Mutating an antibody Fv against Trichinella dynein light chain

The target is dynein light chain from Trichinella: MSDHLEKFEKSLSEKYSRNVVILCQEMPNRYVALAVHVAAKGINRELPMEKIVDRIVEACTRAKGHSHWNCIAAPRFGFDVSYAEEYMLQFKIDNHSFLLFRTKEKCGNGEEE

The starting Fv, with VH and VL each numbered sequentially: VH: QVQLVQSGAEVKKPGSSVKVSCKASGGSLRYSLISWVRQAPGQGLEWMGWILPVIGATNYAQKFQGRVIITADESSNTAYMELNSLKSEDTAVYYCAKGLTTYESSGSYVFDGAFDIWGQGTMVTVSS VL: DIVLTQTPLSLPVSLGDQASISCRSSQSLVYTDGDSYLHWYLQKPGQSPKLLIYKASNRASGVPDRFSGSGSGTDFTLKISRVEAEDLGVYFCSQSLDMDALTFGAGTKLELK

Folding the sequences together gives this model.
Amino acid sequence: MSDHLEKFEKSLSEKYSRNVVILCQEMPNRYVALAVHVAAKGINRELPMEKIVDRIVEACTRAKGHSHWNCIAAPRFGFDVSYAEEYMLQFKIDNHSFLLFRTKEKCGNGEEE
Amino acid sequence: QVQLVQSGAEVKKPGSSVKVSCKASGGSLRYSLISWVRQAPGQGLEWMGWILPVIGATNYAQKFQGRVIITADESSNTAYMELNSLKSEDTAVYYCAKGLTTYESSGSYVFDGAFDIWGQGTMVTVSS
Amino acid sequence: DIVLTQTPLSLPVSLGDQASISCRSSQSLVYTDGDSYLHWYLQKPGQSPKLLIYKASNRASGVPDRFSGSGSGTDFTLKISRVEAEDLGVYFCSQSLDMDALTFGAGTKLELK
Repeated sequence: MSDHLEKFEKSLSEKYSRNVVILCQEMPNRYVALAVHVAAKGINRELPMEKIVDRIVEACTRAKGHSHWNCIAAPRFGFDVSYAEEYMLQFKIDNHSFLLFRTKEKCGNGEEE
Repeated sequence: QVQLVQSGAEVKKPGSSVKVSCKASGGSLRYSLISWVRQAPGQGLEWMGWILPVIGATNYAQKFQGRVIITADESSNTAYMELNSLKSEDTAVYYCAKGLTTYESSGSYVFDGAFDIWGQGTMVTVSS
Repeated sequence: DIVLTQTPLSLPVSLGDQASISCRSSQSLVYTDGDSYLHWYLQKPGQSPKLLIYKASNRASGVPDRFSGSGSGTDFTLKISRVEAEDLGVYFCSQSLDMDALTFGAGTKLELK
């Protein structure tokens, strides 16, 4: 883990008083911070996981419009990922596992962003 | 409804490799969690790993790490499991299975890790 | 790994009997959402496993209401109110609390006396 990633991960953990672990980051830090913010806030408010993943997708879609954002939650899971074409983030907050990623756009005309 | 159809039975020698296919019909594998589970004769079920085809994300059981490769081809809607360095104790029926999606809404997914659709199984016999 | 212990290993019954199968986990399967991540499958002779119950008590689609699951934490039970011929086979419990290391119980064979 690079020194920059380790510091970023630690700052997020301190900010939300949660154990934030970034397992794989293939997106700008601003989207990581956004995703962790939304997830941590939802966890602190005891929202259902379904609602938390919806809120992450909504926030990312708002931040980068015309994008197909996807978020998957499951208990305790990890991935070995070689996804190179679009943004991807694998992170945990305590025992909550998340995989957030953009897919190539499948708009009504098949156009990609 | 999704159906999973697997490739036919195989007889292999120790030290060789096998690649089993799992083709879906009636729905796309793209956003499905696809698992491989094996069952030795007269034995129980053993999880080998899974793949999320949309991004090629994989997870392998520690026992099989380094010997198993799970892949997916979205254009053919087919998942594959390759097991290398075969031993006689790898003789088993190999199943692919699709994860139950308990929540799906506009890019949001929650998986509970139960498997609701199973392939018919592929017998792999490893003998000298 | 989380170990699942099923009892009994063999359960002889007559058609019409009530049957009860136990699964005990080496550690609690309760996730932070309050649900227990234990599932039940039936494998009929010569067939693939079929999902019966997910998350301890939820019947999968198409599963008759004579099947019910109960329990939380470490102790779980599958009940069949009136055994029918198509219910014969091997029943497996499975846990997915740890999706990095999914495990199954050894199975309980439901067979005619």

All structures and effects on binding described here are computed, and none has been tested by experiment.

Round 1 makes VL D100→N in CDR-L3, which our model estimates boosts binding. Like the aspartate, the asparagine rests against target F77 and hydrogen-bonds to the backbone of target G78. Removing a negative charge beside an aromatic ring may make the residue easier to bury. Nearby, VL Y31 trades its hydrogen bond with target H96 for one to the backbone of target A74, while VL T32 and M99 gain packing on target N95 and P75, respectively. This design becomes the template, the best so far, on which further mutations are made.

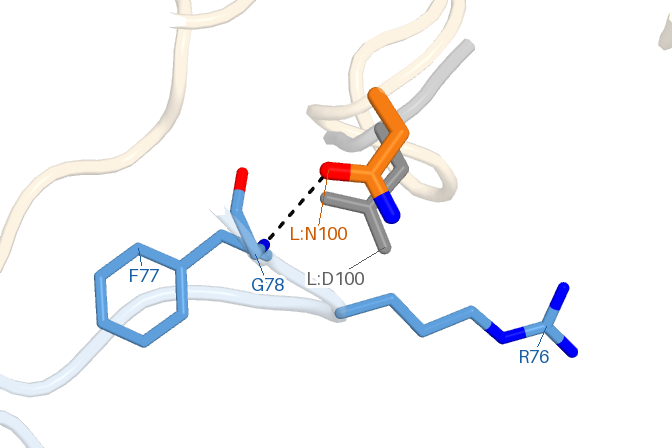
VL D100→N beside target R76, F77 and G78, with the old side chain gray, the new one orange and target residues blue. Dashes in these pictures mark polar contacts in a single prediction; some don't hold up in repeat predictions, and the text doesn't count them.

Given VH Y103→L + V110→A in CDR-H3, round 2, the model expects greatly diminished binding. The tyrosine lies against helical target residues E50 and D54 and hydrogen-bonds to the latter, whereas leucine finds no lasting contact. Alanine still meets target E50, as valine does. Losing the tyrosine seems the likelier cause, though the mutations are not separated, and a new salt bridge from VH R30 to target E85 does not compensate.

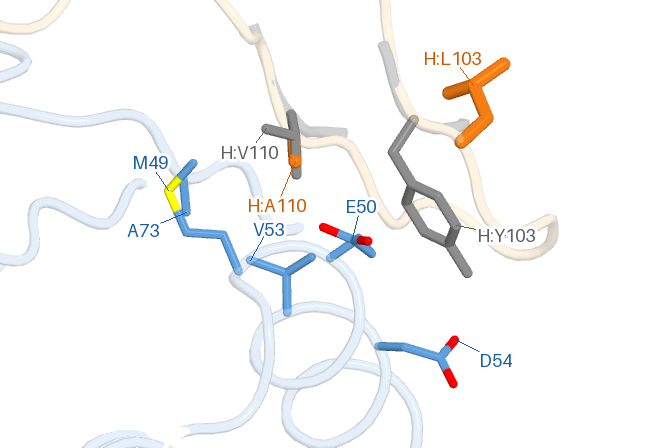
VH Y103→L + V110→A with target M49, E50, V53, D54 and A73.

In round 3, VH Y31→E + Y103→F is predicted to reduce binding sharply. VH Y31, in CDR-H1, lies on target F101 and T103, and glutamate holds neither contact. Phenylalanine at VH 103 stays against target E50 but, lacking a hydroxyl, gives up the hydrogen bond to target D54, along with the packing there. Either loss could matter, and the template stays.

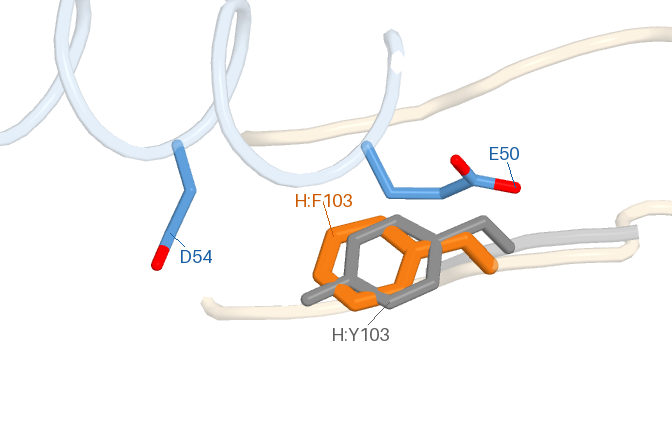
VH Y103→F with target E50 and D54.

Were the binder to take on VH Y109→D, as in round 4, the computed result would be a large loss of binding. In the template, this CDR-H3 tyrosine pairs its backbone with target strand residues C71 and A73 and covers I72 between them. With aspartate, the model cannot place the binder reliably, so no new contacts can be read. A charge against the nonpolar isoleucine plausibly disrupts the pairing.

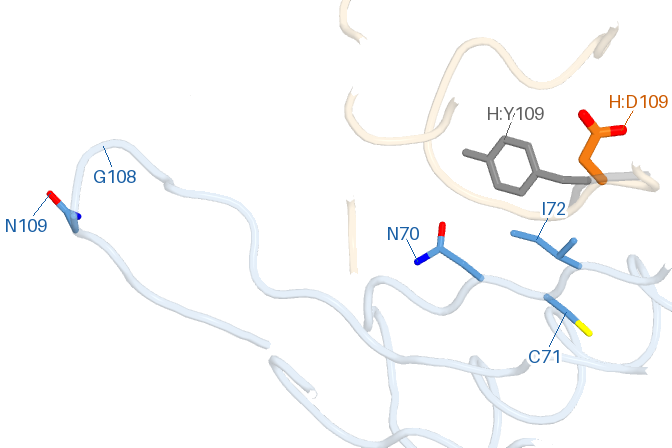
VH Y109→D with target N70, C71 and I72.

Carrying VH L52→M + S106→N in round 5, the modeled complex appears less stable than the template. In CDR-H2, leucine touches target I72, while methionine lies on target F79 and L99 instead. Position 106 in CDR-H3 only grazes target V57 and W69 with either side chain. Leaving target I72 may be the cost, but some VL contacts gained in round 1 also disappear, and neither mutation is tested alone.

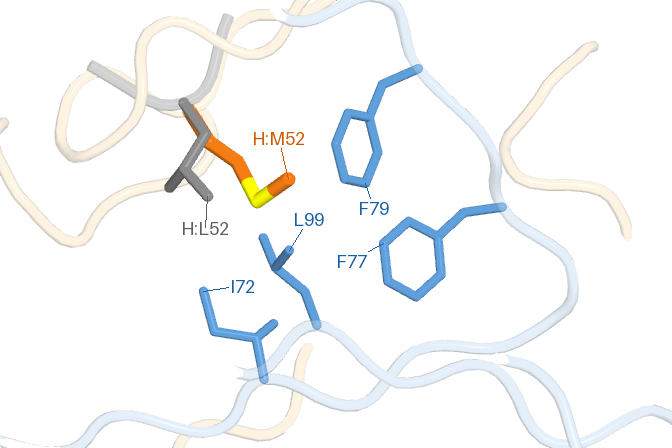
VH L52→M among target I72, F77, F79 and L99.

Round 6 makes VH A57→G + VL Y31→H, which our model estimates strengthens binding. In CDR-H2, alanine presses on target F79, whereas glycine merely brushes target F79, D80 and V81. In CDR-L1, histidine keeps the tyrosine's packing on target P75 and N95 and its bond to the N95 backbone, loses the bond to target A74, and adds contact with target H96. VH L52 also reaches target F79, and VH V110 target M49. Glycine may let its loop settle, or the smaller ring may fit better; the credit cannot be divided. Both mutations enter the template.

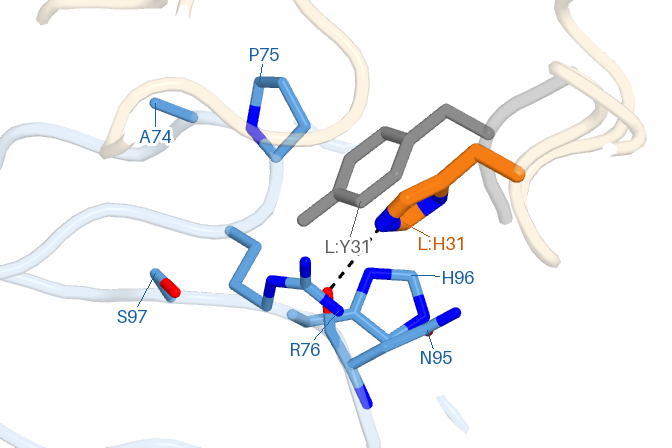
VL Y31→H with target A74, P75, N95 and H96.

Given VH I55→M in CDR-H2, round 7, the model expects essentially unaltered binding. Isoleucine sits against target F79, L99 and F101, and the longer methionine extends this to target V81 and M88. The added nonpolar contact may be offset by the cost of ordering a more flexible side chain. The template keeps isoleucine.

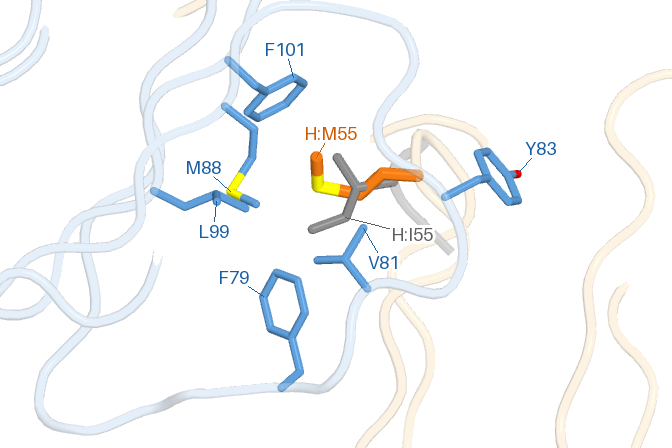
VH I55→M among target F79, V81, M88, L99 and F101.

In round 8, VH V110→H + F111→Y in CDR-H3 is predicted to reduce binding. Histidine retains the valine's contacts with target M49 and E50, reaches target A73 and hydrogen-bonds to target E50. Tyrosine, like phenylalanine, covers target I72 and pairs its backbone with target A73. These contacts do not explain the decline, although partly burying new polar groups could carry a penalty. Neither mutation is kept.

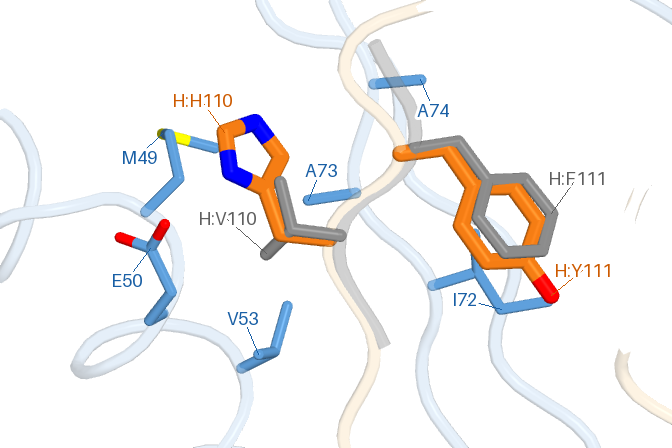
VH V110→H + F111→Y with target M49, E50, I72 and A73.

Were the binder to take on VH T102→S, as in round 9, the predicted result would be improved binding. Neither residue at this CDR-H3 position holds a steady contact with the target. Elsewhere, VH Y103 gains packing on target V53, and VH W50 on target F77. The effect is presumably indirect, with the loss of a methyl group letting the loop seat its neighboring tyrosine better. Serine joins the template.

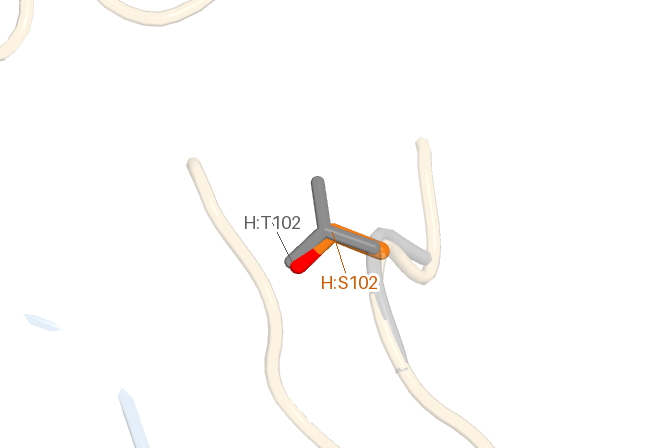
VH T102→S, with no target residue near enough to be drawn.

Carrying VH I55→V + Y103→R in round 10, the modeled complex looks less stable than the template. Valine preserves the isoleucine's contacts with target L99 and F101 and adds packing and a backbone hydrogen bond with target Y83. Arginine only skims target E50, giving up the tyrosine's hold on target E50, V53 and D54, and VH S108 loses its bond to the backbone of target V53. The contacts point toward the arginine, though this pair alone cannot establish that.

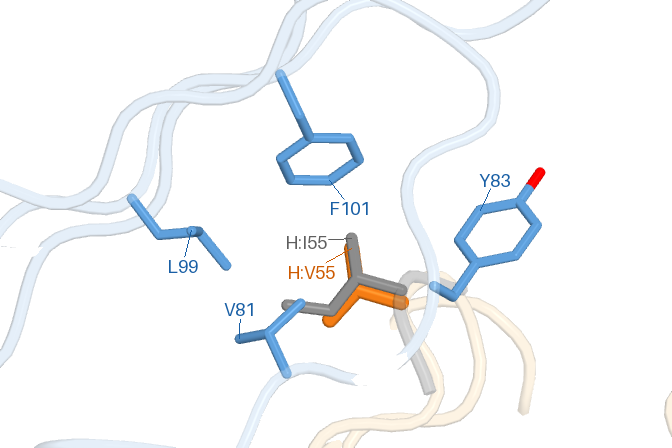
VH I55→V with target V81, Y83, L99 and F101.

Round 11 makes VH R30→S in CDR-H1, which our model estimates leaves binding about the same. Arginine makes only glancing contact with target T103, and serine has no steady partner, suggesting that this peripheral position contributes little. The template is unchanged.

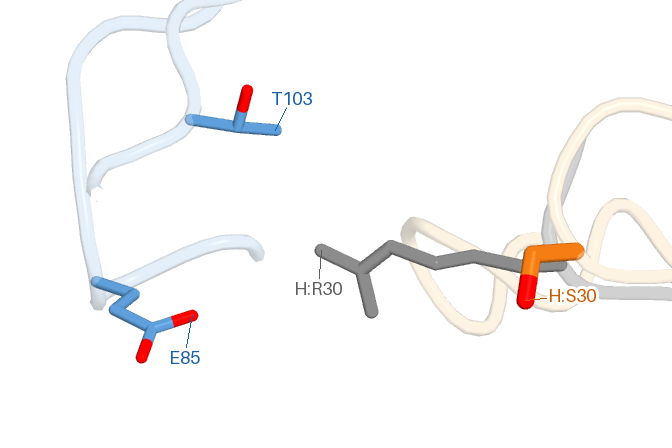
VH R30→S with target E85 and T103.

Given VH Y103→R alone in round 12, the model expects diminished binding. Here arginine lies against target E50 and forms a salt bridge with target D54, to which VH S105 also hydrogen-bonds. Yet the tyrosine's packing on target V53 and D54 is gone, as is the bond from VH S108 to the target V53 backbone. Complementary charge apparently cannot replace the ring's fit against this helix, and the mutation could by itself account for round 10.

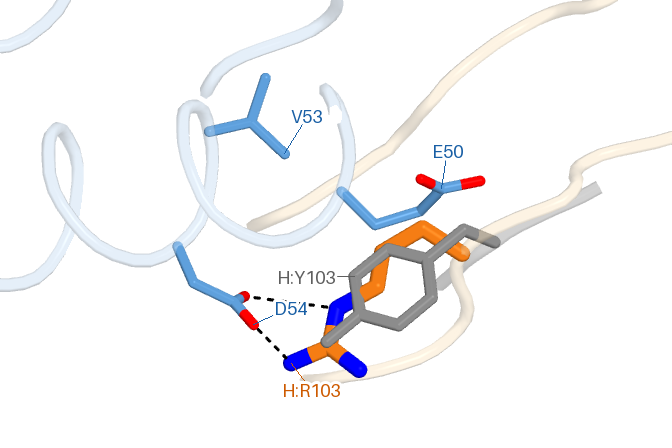
VH Y103→R with target E50, V53 and D54.

In round 13, VH G57→L is predicted to reduce binding severely. Leucine packs against target F79, which glycine hardly reaches, and VH R30 and Y31 gain polar contacts with target E105, so the contacts alone do not explain the loss. Bulk here may strain CDR-H2 where the adjacent VH T58 pairs with the backbone of target D80. That reading also fits round 6, where glycine replaces alanine.

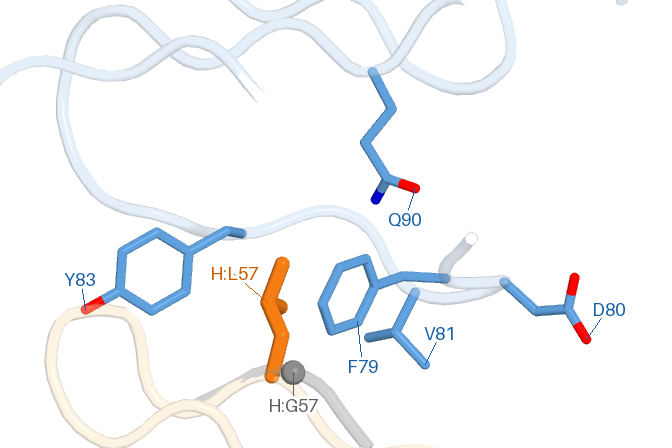
VH G57→L with target F79, D80, V81, Y83 and Q90.

Were the binder to take on VH I55→V + Y109→I, as in round 14, the expected result would be weaker binding. Valine keeps target L99 and F101 and adds target F79 and V81. Isoleucine preserves the tyrosine's backbone bonds to target C71 and A73 and its contact with target I72, but VH Y103 slips off target V53. A branched side chain at VH 109 may support the loop less well than a ring, while being less disruptive than aspartate. Valine is never tested alone, however, and may share the blame.

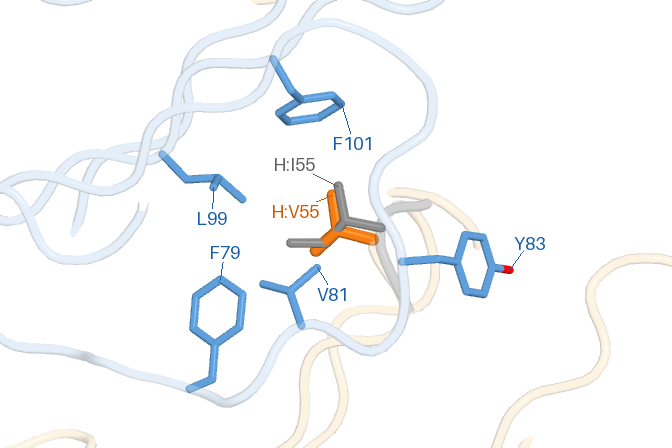
VH I55→V with target F79, V81, Y83, L99 and F101.

The best design is the template from round 9, carrying VH A57→G + T102→S and VL Y31→H + D100→N. Its interface is modeled with confidence, and it is predicted to bind far better than the starting Fv.

Its sequence: VH: QVQLVQSGAEVKKPGSSVKVSCKASGGSLRYSLISWVRQAPGQGLEWMGWILPVIGGTNYAQKFQGRVIITADESSNTAYMELNSLKSEDTAVYYCAKGLTSYESSGSYVFDGAFDIWGQGTMVTVSS VL: DIVLTQTPLSLPVSLGDQASISCRSSQSLVHTDGDSYLHWYLQKPGQSPKLLIYKASNRASGVPDRFSGSGSGTDFTLKISRVEAEDLGVYFCSQSLDMNALTFGAGTKLELK

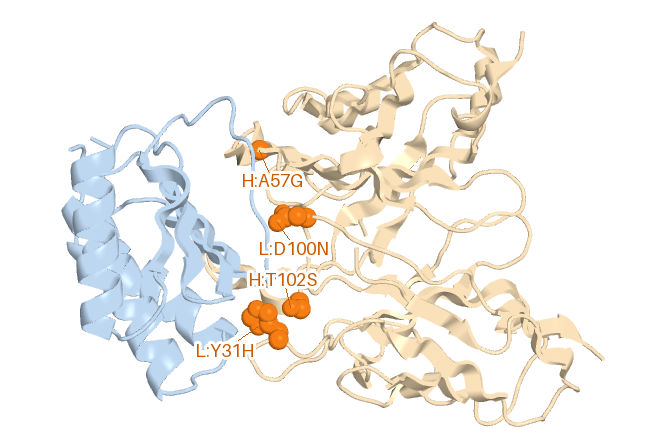
The final complex, with the target pale blue, the binder pale orange and side chains that differ from the start as orange spheres.

Against this target, the predictions favor backbone pairing surrounded by nonpolar packing. VH G107, Y109 and F111 pair with the target strand at C71 and A73, VH T58 with target D80, and VL M99 with target R76. Aromatic residues at VH 109 and 111 and leucine at VH 52 cover target I72, while VH Y31, W50 and I55 meet the hydrophobic surface of target F77, F79, L99 and F101, with methionine tolerated at VH 55. The target helix bearing E50, V53 and D54 appears best served by tyrosine at VH 103, which offers both a ring and a hydroxyl.

The predictions also favor neutral asparagine at VL 100, serine at VH 102, and glycine at VH 57 together with histidine at VL 31. They argue against bulk at VH 57, a negative charge at VH 109, and exchanging VH Y103 for a salt-bridging arginine. Added contacts alone are an unreliable guide to better predicted binding.